User: The target is an acyl-CoA thioesterase from Actinomycetota: MSGSAEGGQHLYRGRVAWVDTDASGRIHFTAAFRWAEAAEHDLLRSLGHSFHGGFPRVDVQATYRAALRFDDAFELALGVVRVGRSSIAYAWTVHTGGRPAVEGRHSVVYVGDGERPLPLPEAFRGQLAGMLQAAPDGVPPS

The starting antibody Fv, numbered sequentially along each chain, is: VH: EVQLQQSGPELVKPGASVKMSCKASGYNFVNYYINWVKQSHGKSLEWIGRIDPEDGTTFYNQKFKGKATLTVDKSSRTAHMELRSLTSADSALYFCVRGGFLDLYVLAYWGQGTTVTVSS VL: DILLTQSPAILSVSPGERVSFSCRASQSVRKELHWYQQRTNGSPRLVIKYANKLESGIPSRFSGSGSGTDFTLSINSVESEDIADYYCQQHYGTPYTFGGGTKLEIK

Predicted complex (target, then binder):
Amino acid sequence: MSGSAEGGQHLYRGRVAWVDTDASGRIHFTAAFRWAEAAEHDLLRSLGHSFHGGFPRVDVQATYRAALRFDDAFELALGVVRVGRSSIAYAWTVHTGGRPAVEGRHSVVYVGDGERPLPLPEAFRGQLAGMLQAAPDGVPPS
Amino acid sequence: EVQLQQSGPELVKPGASVKMSCKASGYNFVNYYINWVKQSHGKSLEWIGRIDPEDGTTFYNQKFKGKATLTVDKSSRTAHMELRSLTSADSALYFCVRGGFLDLYVLAYWGQGTTVTVSS
Amino acid sequence: DILLTQSPAILSVSPGERVSFSCRASQSVRKELHWYQQRTNGSPRLVIKYANKLESGIPSRFSGSGSGTDFTLSINSVESEDIADYYCQQHYGTPYTFGGGTKLEIK
Repeated sequence: MSGSAEGGQHLYRGRVAWVDTDASGRIHFTAAFRWAEAAEHDLLRSLGHSFHGGFPRVDVQATYRAALRFDDAFELALGVVRVGRSSIAYAWTVHTGGRPAVEGRHSVVYVGDGERPLPLPEAFRGQLAGMLQAAPDGVPPS
Repeated sequence: EVQLQQSGPELVKPGASVKMSCKASGYNFVNYYINWVKQSHGKSLEWIGRIDPEDGTTFYNQKFKGKATLTVDKSSRTAHMELRSLTSADSALYFCVRGGFLDLYVLAYWGQGTTVTVSS
Repeated sequence: DILLTQSPAILSVSPGERVSFSCRASQSVRKELHWYQQRTNGSPRLVIKYANKLESGIPSRFSGSGSGTDFTLSINSVESEDIADYYCQQHYGTPYTFGGGTKLEIK
């Protein structure tokens, strides 16, 4: 642990809903991304920010390690792993039954009301930088 | 810096109870599970259980159900373990252990341990 | 319970030698096996997680391998500070369990 930014993790707890599944009875491949976005929004609210728009996704990735099915309880841990001038990179892990089921990451870019990158507001950037964590193993820094 | 500061050593009589503490600092207490681990005979490690500091939900190793009780005090960022009906078999070093970053169930950060000695 | 068997109980090596620690599980734990170092009078310290992932702050001379039931911790060139007991631990199944440990000594 080389950084001083410990504590920048947010937990999002849930249960797999019927709508989260596909015809196989497992989660649709997109379900974890919706949960990760919900966790991201909870984090932003906890920092006192209402950036509900203006953060388009520019990169998303996930690795599926175990099946999740209707009514499984899950816990998603989301962390800030990189803060750029206009960008934020998140990493996250969904756990079920005490075991990792999905590992993922996504990056967003701040555009405000427009379509071009804008600098993150300085105070907000500072809060995020204070939350930095080392990237999980197997998730390269971007 | 993540720290788990455990309470000092305990010398107790058989049949008594003991309650030890684990004070957390350097991170958001409610976002990481706290586990407890027993080390006896200087080498043998056994997982006792874990507690979710957000709502106090516990999950115990069946071997320790009825022996150990895990609680938290969110306001003081302190986890507690109570051991009851002590016997000489309970003499051991007890650790509190925090989960890892993005790896909730990995035993990542360890306190210094609390020694319990049960003597007649 | 998933039994983890570590062998040998004691490893004695000279400084600079390569050493390997063995951990065998009684059933598959996939890659949910972790390695800890415990120095005399110290707390266990996470070294390798998920069989082969080096924990932040651990020297690169440490590495791990294996999956399923057979796991190895290796130190490429042993240093005096590596004198410790080493434990494997699984969290694939409950209760989480530890191996009995392997003591590393430097001659």

Reply: All structures and binding effects here are computed predictions, not laboratory measurements.

User: Does the variant with heavy Tyr109 to Phe and light Lys31 to Asp bind more tightly or more loosely?

Reply: More tightly, by prediction, so it becomes the parent sequence. In CDR-L1, Lys31 has no steady contact, whereas Asp31 forms a salt bridge with target Arg65. That may outweigh a hydrogen bond lost at light His91. Heavy position 109 makes no lasting contact either way, but neither substitution is tested alone.

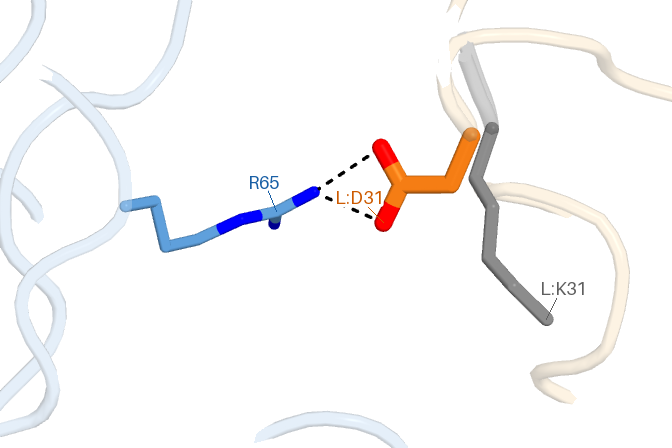
Light Lys31 to Asp beside Arg65, with the old side chain gray, the new one orange and target residues blue. Here and below, any dashes link polar atoms that lie close in one sampled model; only those that persist from model to model count as bonds in the text.

User: Do heavy Tyr32 to Phe, Glu54 to Tyr and Asp103 to Ser damage the interface?

Reply: No, predicted binding benefits, and all three carry forward. In CDR-H2, position 54 trades a salt bridge with target Arg13 for aromatic packing against it. Phe32 still rests on target Gln9, and position 103 only grazes target His95. Heavy Val30 and Asn31 gain hydrogen bonds to target Arg13 and Leu11, suggesting that CDR-H1 sits better.

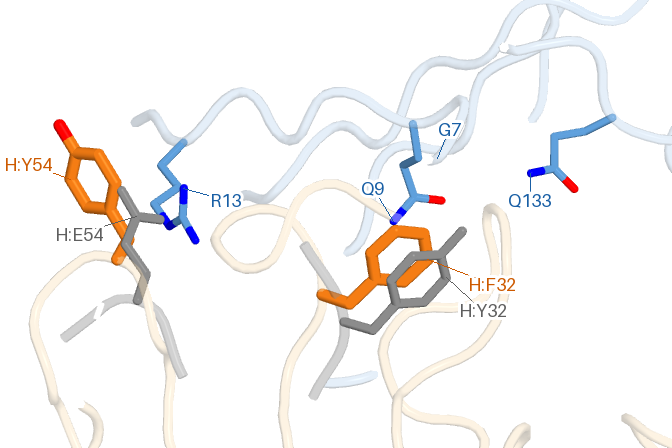
Heavy Tyr32 to Phe and Glu54 to Tyr, with target Gln9 and Arg13.

User: Would heavy Tyr105 to Lys, with light Tyr50 to Lys and Tyr92 to Trp, make the binder better?

Reply: Probably not; it looks far worse, with no reliable pose. In the parent sequence, Tyr105 of CDR-H3 hydrogen-bonds to target Glu75 and lies against His95 and Gly98. Light Tyr50 and Tyr92 touch target Pro100 and Arg99. Any of these replacements could be responsible.

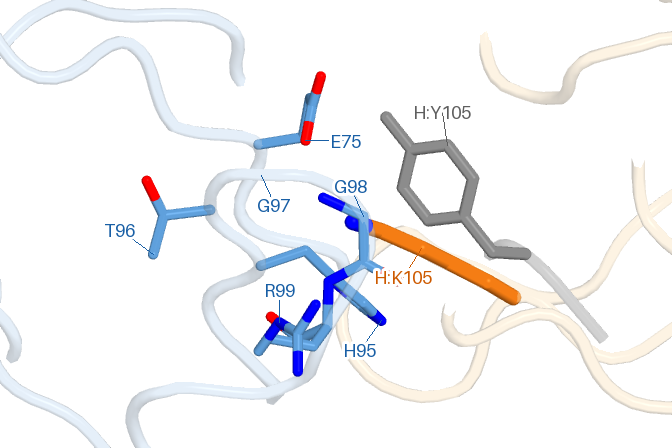
Heavy Tyr105 to Lys, overlaid on the parent pose near target Glu75, His95 and Gly98.

User: Are heavy Tyr33 to Met and Tyr105 to Arg, with light Tyr92 to Trp, an upgrade?

Reply: No, they are a large predicted downgrade. Arg105 forms a salt bridge with target Glu75 but leaves His95, while Met33 loses the tyrosine's hydrogen bond to Glu75. Trp92 stays against target Arg99, but the pose shifts and light Glu32 loses its salt bridge there. Pairing charges with Glu75 apparently cannot compensate.

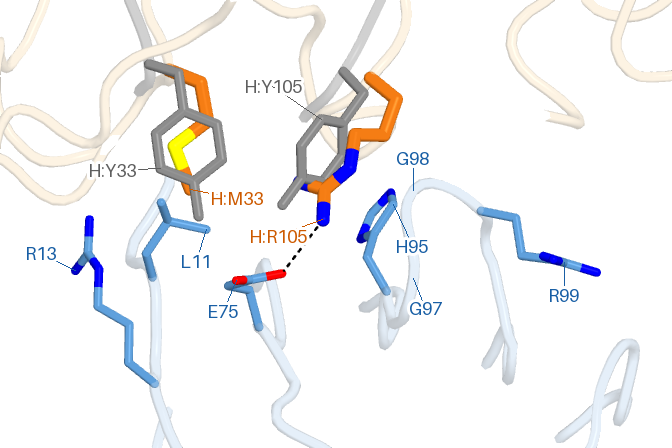
Heavy Tyr105 to Arg and Tyr33 to Met, around target Glu75 and His95.

User: Do heavy Phe32 to Tyr, Tyr54 to Glu and Gly56 to Ser improve binding?

Reply: No, predicted binding is worse. Tyr32 adds a hydrogen bond to the backbone of target Gln9, and Ser56 has no steady contact. Glu54 touches target Arg13 without recovering its salt bridge, so the ring may be the better partner.

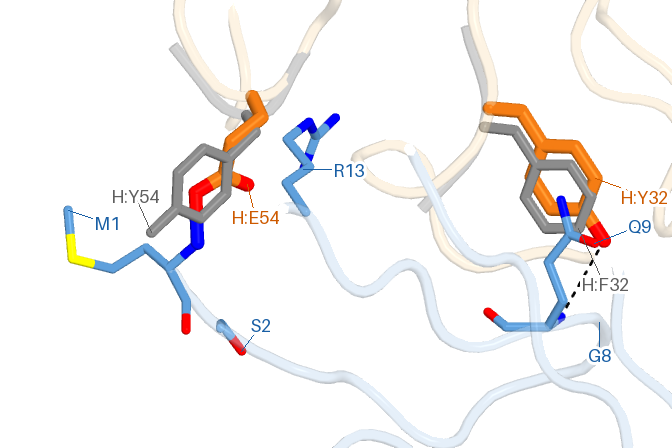
Heavy Phe32 to Tyr and Tyr54 to Glu, beside target Gln9 and Arg13.

User: Is binding tighter or looser with heavy Val30 to Ile, Phe101 to Leu and Tyr105 to Arg?

Reply: It is predicted to be far looser, and no dependable pose emerges. The parent's Val30 bonds through its backbone to target Arg13, and Phe101 covers target Gly8, Gln9, Gly79, Val81 and Gln133. Leucine may fill that patch poorly, but Tyr105 is also missing again.

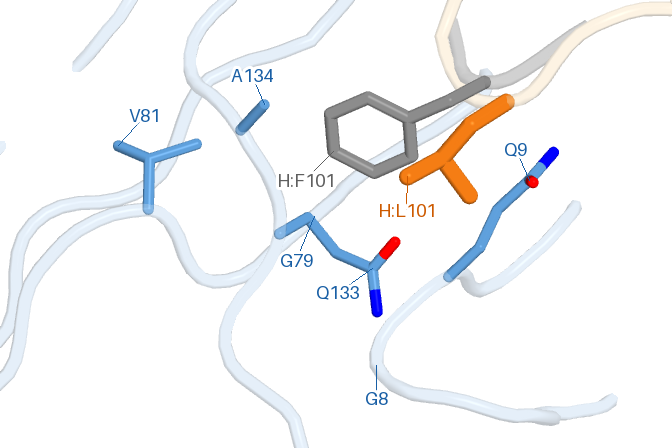
Heavy Phe101 to Leu, among target Gln9, Gly79, Val81 and Gln133.

User: Do heavy Tyr54 to Trp, Leu104 to Lys and Tyr105 to Gln harm the interface?

Reply: Yes, binding likely suffers badly, and the placement is uncertain. Leu104 normally lies against target Leu11, Glu75, Ala77 and His95, where lysine could be costly to bury. That effect cannot be separated from losing Tyr105 or enlarging the ring beside target Arg13.

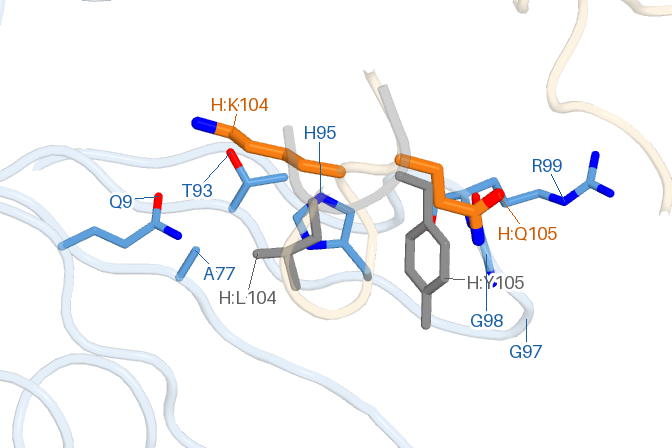
Heavy Leu104 to Lys and Tyr105 to Gln, overlaid on the parent pose near target Ala77 and His95.

User: Would heavy Val30 to Ile and Gly99 to Pro, with light Glu32 to Asp, help?

Reply: Probably not; the prediction is worse. Ile30 loses the backbone hydrogen bond to target Arg13. The shorter Asp32 keeps the salt bridge to target Arg99 but loses the packing. Heavy position 99 has no steady contact, though proline could constrain CDR-H3.

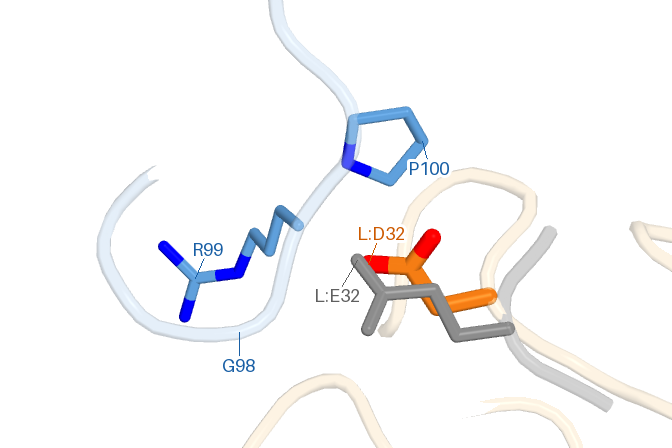
Light Glu32 to Asp, next to target Arg99.

User: Are heavy Phe32 to Tyr, Tyr54 to Glu and Gly99 to Pro a step up?

Reply: No, they are a predicted step down. Tyr32 stays on target Gln9 and Pro99 gains no contact, but Glu54 hardly reaches target Arg13. Heavy Val30 and Asn31 lose their bonds to target Arg13 and Leu11. Both variants restoring Tyr32 and Glu54 fare worse, which supports the parent's pair without separating them.

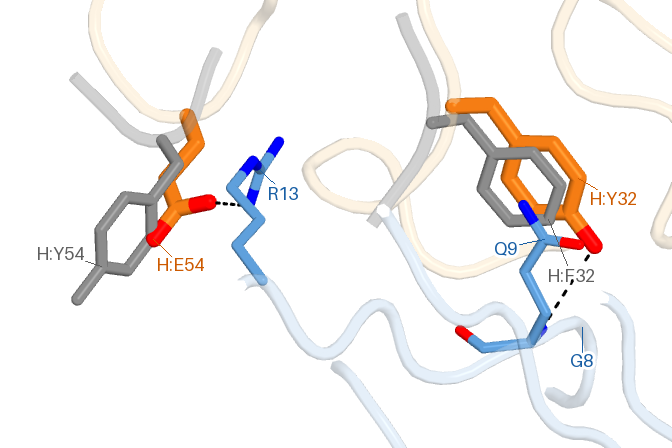
Heavy Phe32 to Tyr and Tyr54 to Glu, with target Gly8, Gln9 and Arg13.

User: Does binding rise with heavy Leu102 to Ile and Tyr105 to Gly, plus light Arg30 to Ser?

Reply: No, predicted binding falls sharply, leaving no trustworthy pose. Ser30 removes a positive charge near target Arg99, but glycine strips away all of Tyr105's side-chain contacts. The parent's Leu102 nestles against target Ala77, Leu78, Ala91 and Pro136, with backbone bonds to Gln9, Thr93 and His95, so its shape may matter too.

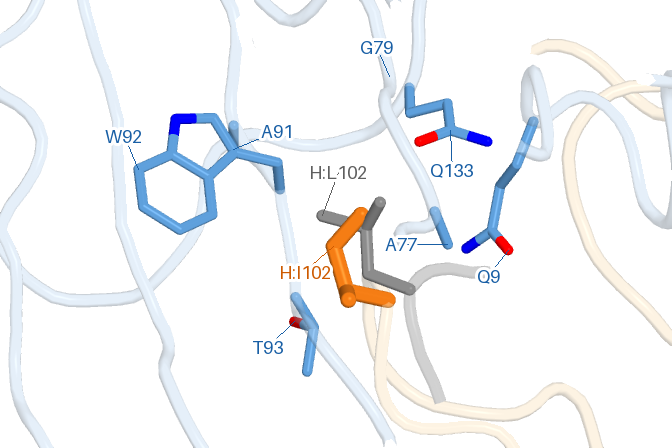
Heavy Leu102 to Ile, near target Ala77, Ala91 and Thr93.

User: Do heavy Phe32 to Trp and Leu102 to Ile tighten or loosen binding?

Reply: They are predicted to loosen it greatly. Trp32 still touches target Gln9. Ile102 keeps the backbone bonds but exchanges target Pro136 for Trp92, and the pose shifts. Isoleucine branches closer to the backbone and may fit poorly, although the bulkier Trp32 could contribute.

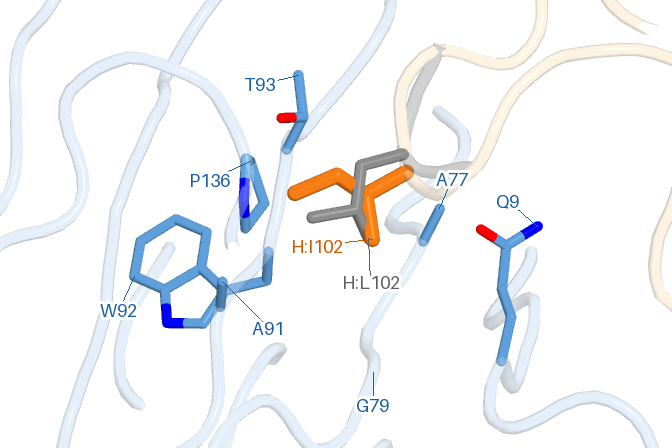
Heavy Leu102 to Ile, with target Ala91, Trp92 and Pro136.

User: Does heavy Asn28 to Ser, with light His91 to Asn and Gly93 to Asp, damage the interface?

Reply: No, binding likely benefits, and this becomes the parent sequence. Ser28, like asparagine, only brushes the target's N-terminal loop. Asn91 lacks the histidine's hydrogen bond to the backbone of target Gly98, and position 93 has no steady contact before or after. The contacts do not explain the gain.

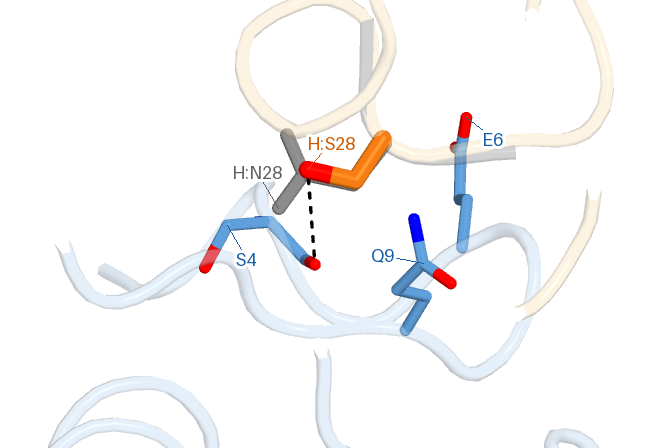
Heavy Asn28 to Ser, near target Ser4, Glu6 and Gln9.

User: Would heavy Leu102 to Ile and Tyr105 to Glu make a better binder?

Reply: Probably not; it looks far worse. Ile102 loses target Ala77 and Pro136. Glu105 hydrogen-bonds to target His95 instead of Glu75, whose like charge may repel it. New light-chain contacts, including a salt bridge from Asp93 to target Arg99, do not make up the difference.

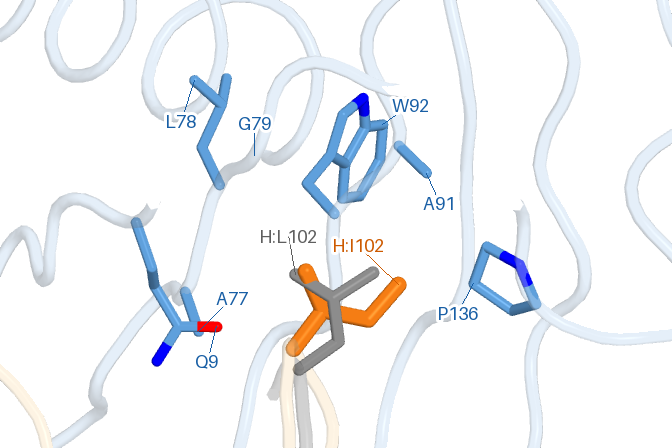
Heavy Leu102 to Ile, with target Ala77, Leu78, Ala91 and Pro136.

User: Are heavy Tyr54 to Trp, Leu102 to Ser and Tyr105 to Gly an upgrade?

Reply: No, the model gives a large downgrade and no credible pose. Shrinking Leu102 and Tyr105 presumably removes much of CDR-H3's packing on target Ala77, Ala91 and His95. Trp54's effect at target Arg13 remains unclear.

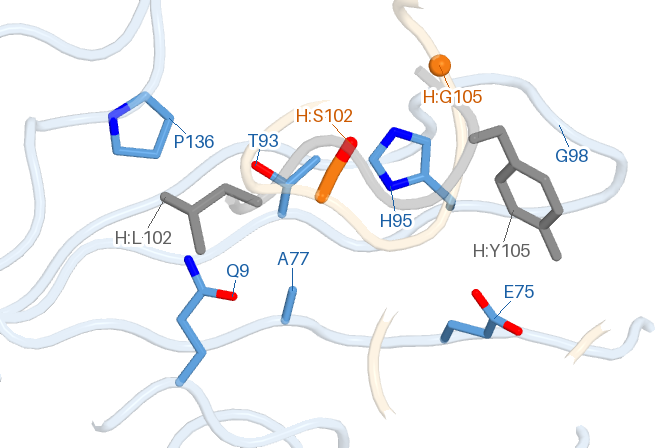
Heavy Leu102 to Ser and Tyr105 to Gly, near target Glu75, Ala77 and His95.

User: Do heavy Asp52 to His and Phe101 to Trp, with light Tyr50 to Val, strengthen binding?

Reply: No, predicted binding weakens. His52 replaces a salt bridge to target Arg13 with a hydrogen bond and packing. Heavy Asp55 takes over the bridge, but Val30 and Tyr54 lose their hold on Arg13. Trp101 reaches target Ala134 and Pro136 while leaving Val81, and Val50 loses target Pro100. These losses may outweigh the gains.

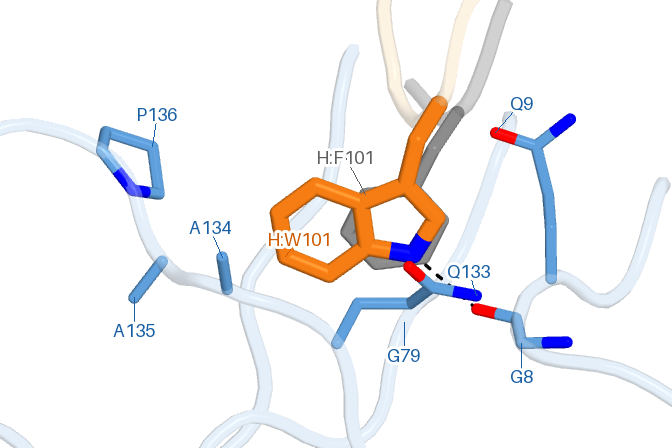
Heavy Phe101 to Trp, among target Gly8, Gln9, Ala134 and Pro136.

User: Is binding tighter or looser with heavy Phe32 to Asn and Leu104 to Ser?

Reply: Neither; it is predicted to be about the same, so the parent sequence stays. Ser104 gives up leucine's packing and its backbone bond to target His95. However, both new residues hydrogen-bond to target Gln9, which may compensate.

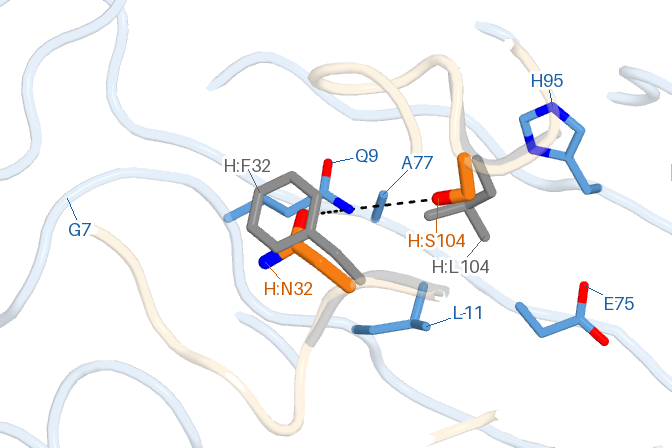
Heavy Leu104 to Ser and Phe32 to Asn, with target Gln9, Leu11 and His95.

User: Which design is best overall?

Reply: The best carries heavy Ser28, Phe32, Tyr54, Ser103 and Phe109, with light Asp31, Asn91 and Asp93. It has a confidently modelled interface and is predicted to bind far better than the start.

Its sequence is: VH: EVQLQQSGPELVKPGASVKMSCKASGYSFVNFYINWVKQSHGKSLEWIGRIDPYDGTTFYNQKFKGKATLTVDKSSRTAHMELRSLTSADSALYFCVRGGFLSLYVLAFWGQGTTVTVSS VL: DILLTQSPAILSVSPGERVSFSCRASQSVRDELHWYQQRTNGSPRLVIKYANKLESGIPSRFSGSGSGTDFTLSINSVESEDIADYYCQQNYDTPYTFGGGTKLEIK

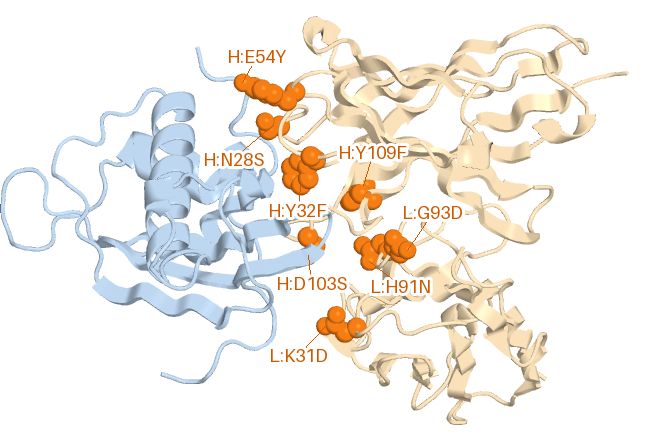
The final complex, with the target pale blue, the binder pale orange and substituted side chains as orange spheres.

User: What does this target want from a binder?

Reply: The predictions favor a CDR-H3 that fits closely against the target's strands. Heavy Leu102 supplies hydrophobic packing around target Ala77 and Ala91, and Tyr105 offers a ring for His95 and a hydroxyl for Glu75. Every variant replacing either fares far worse, though always alongside other substitutions. Heavy Phe101 covers target Gly79 and Val81, and neither variant resizing it helps.

Around these, the predictions favor heavy Tyr33 bonding to target Glu75, and heavy Asp52 and Tyr54 giving target Arg13 a charge partner and a ring. Light Glu32, Tyr92 and Tyr50 pack against target Arg99 and Pro100. Light Asp31 accompanies a gain, but its bridge to target Arg65 is absent from the final model.

Heavy positions 32 and 104 tolerate asparagine and serine together. Avoid isoleucine or serine at heavy 102, proline at heavy 99, and trading heavy Tyr105's ring for a charged or smaller side chain, even when a salt bridge looks available.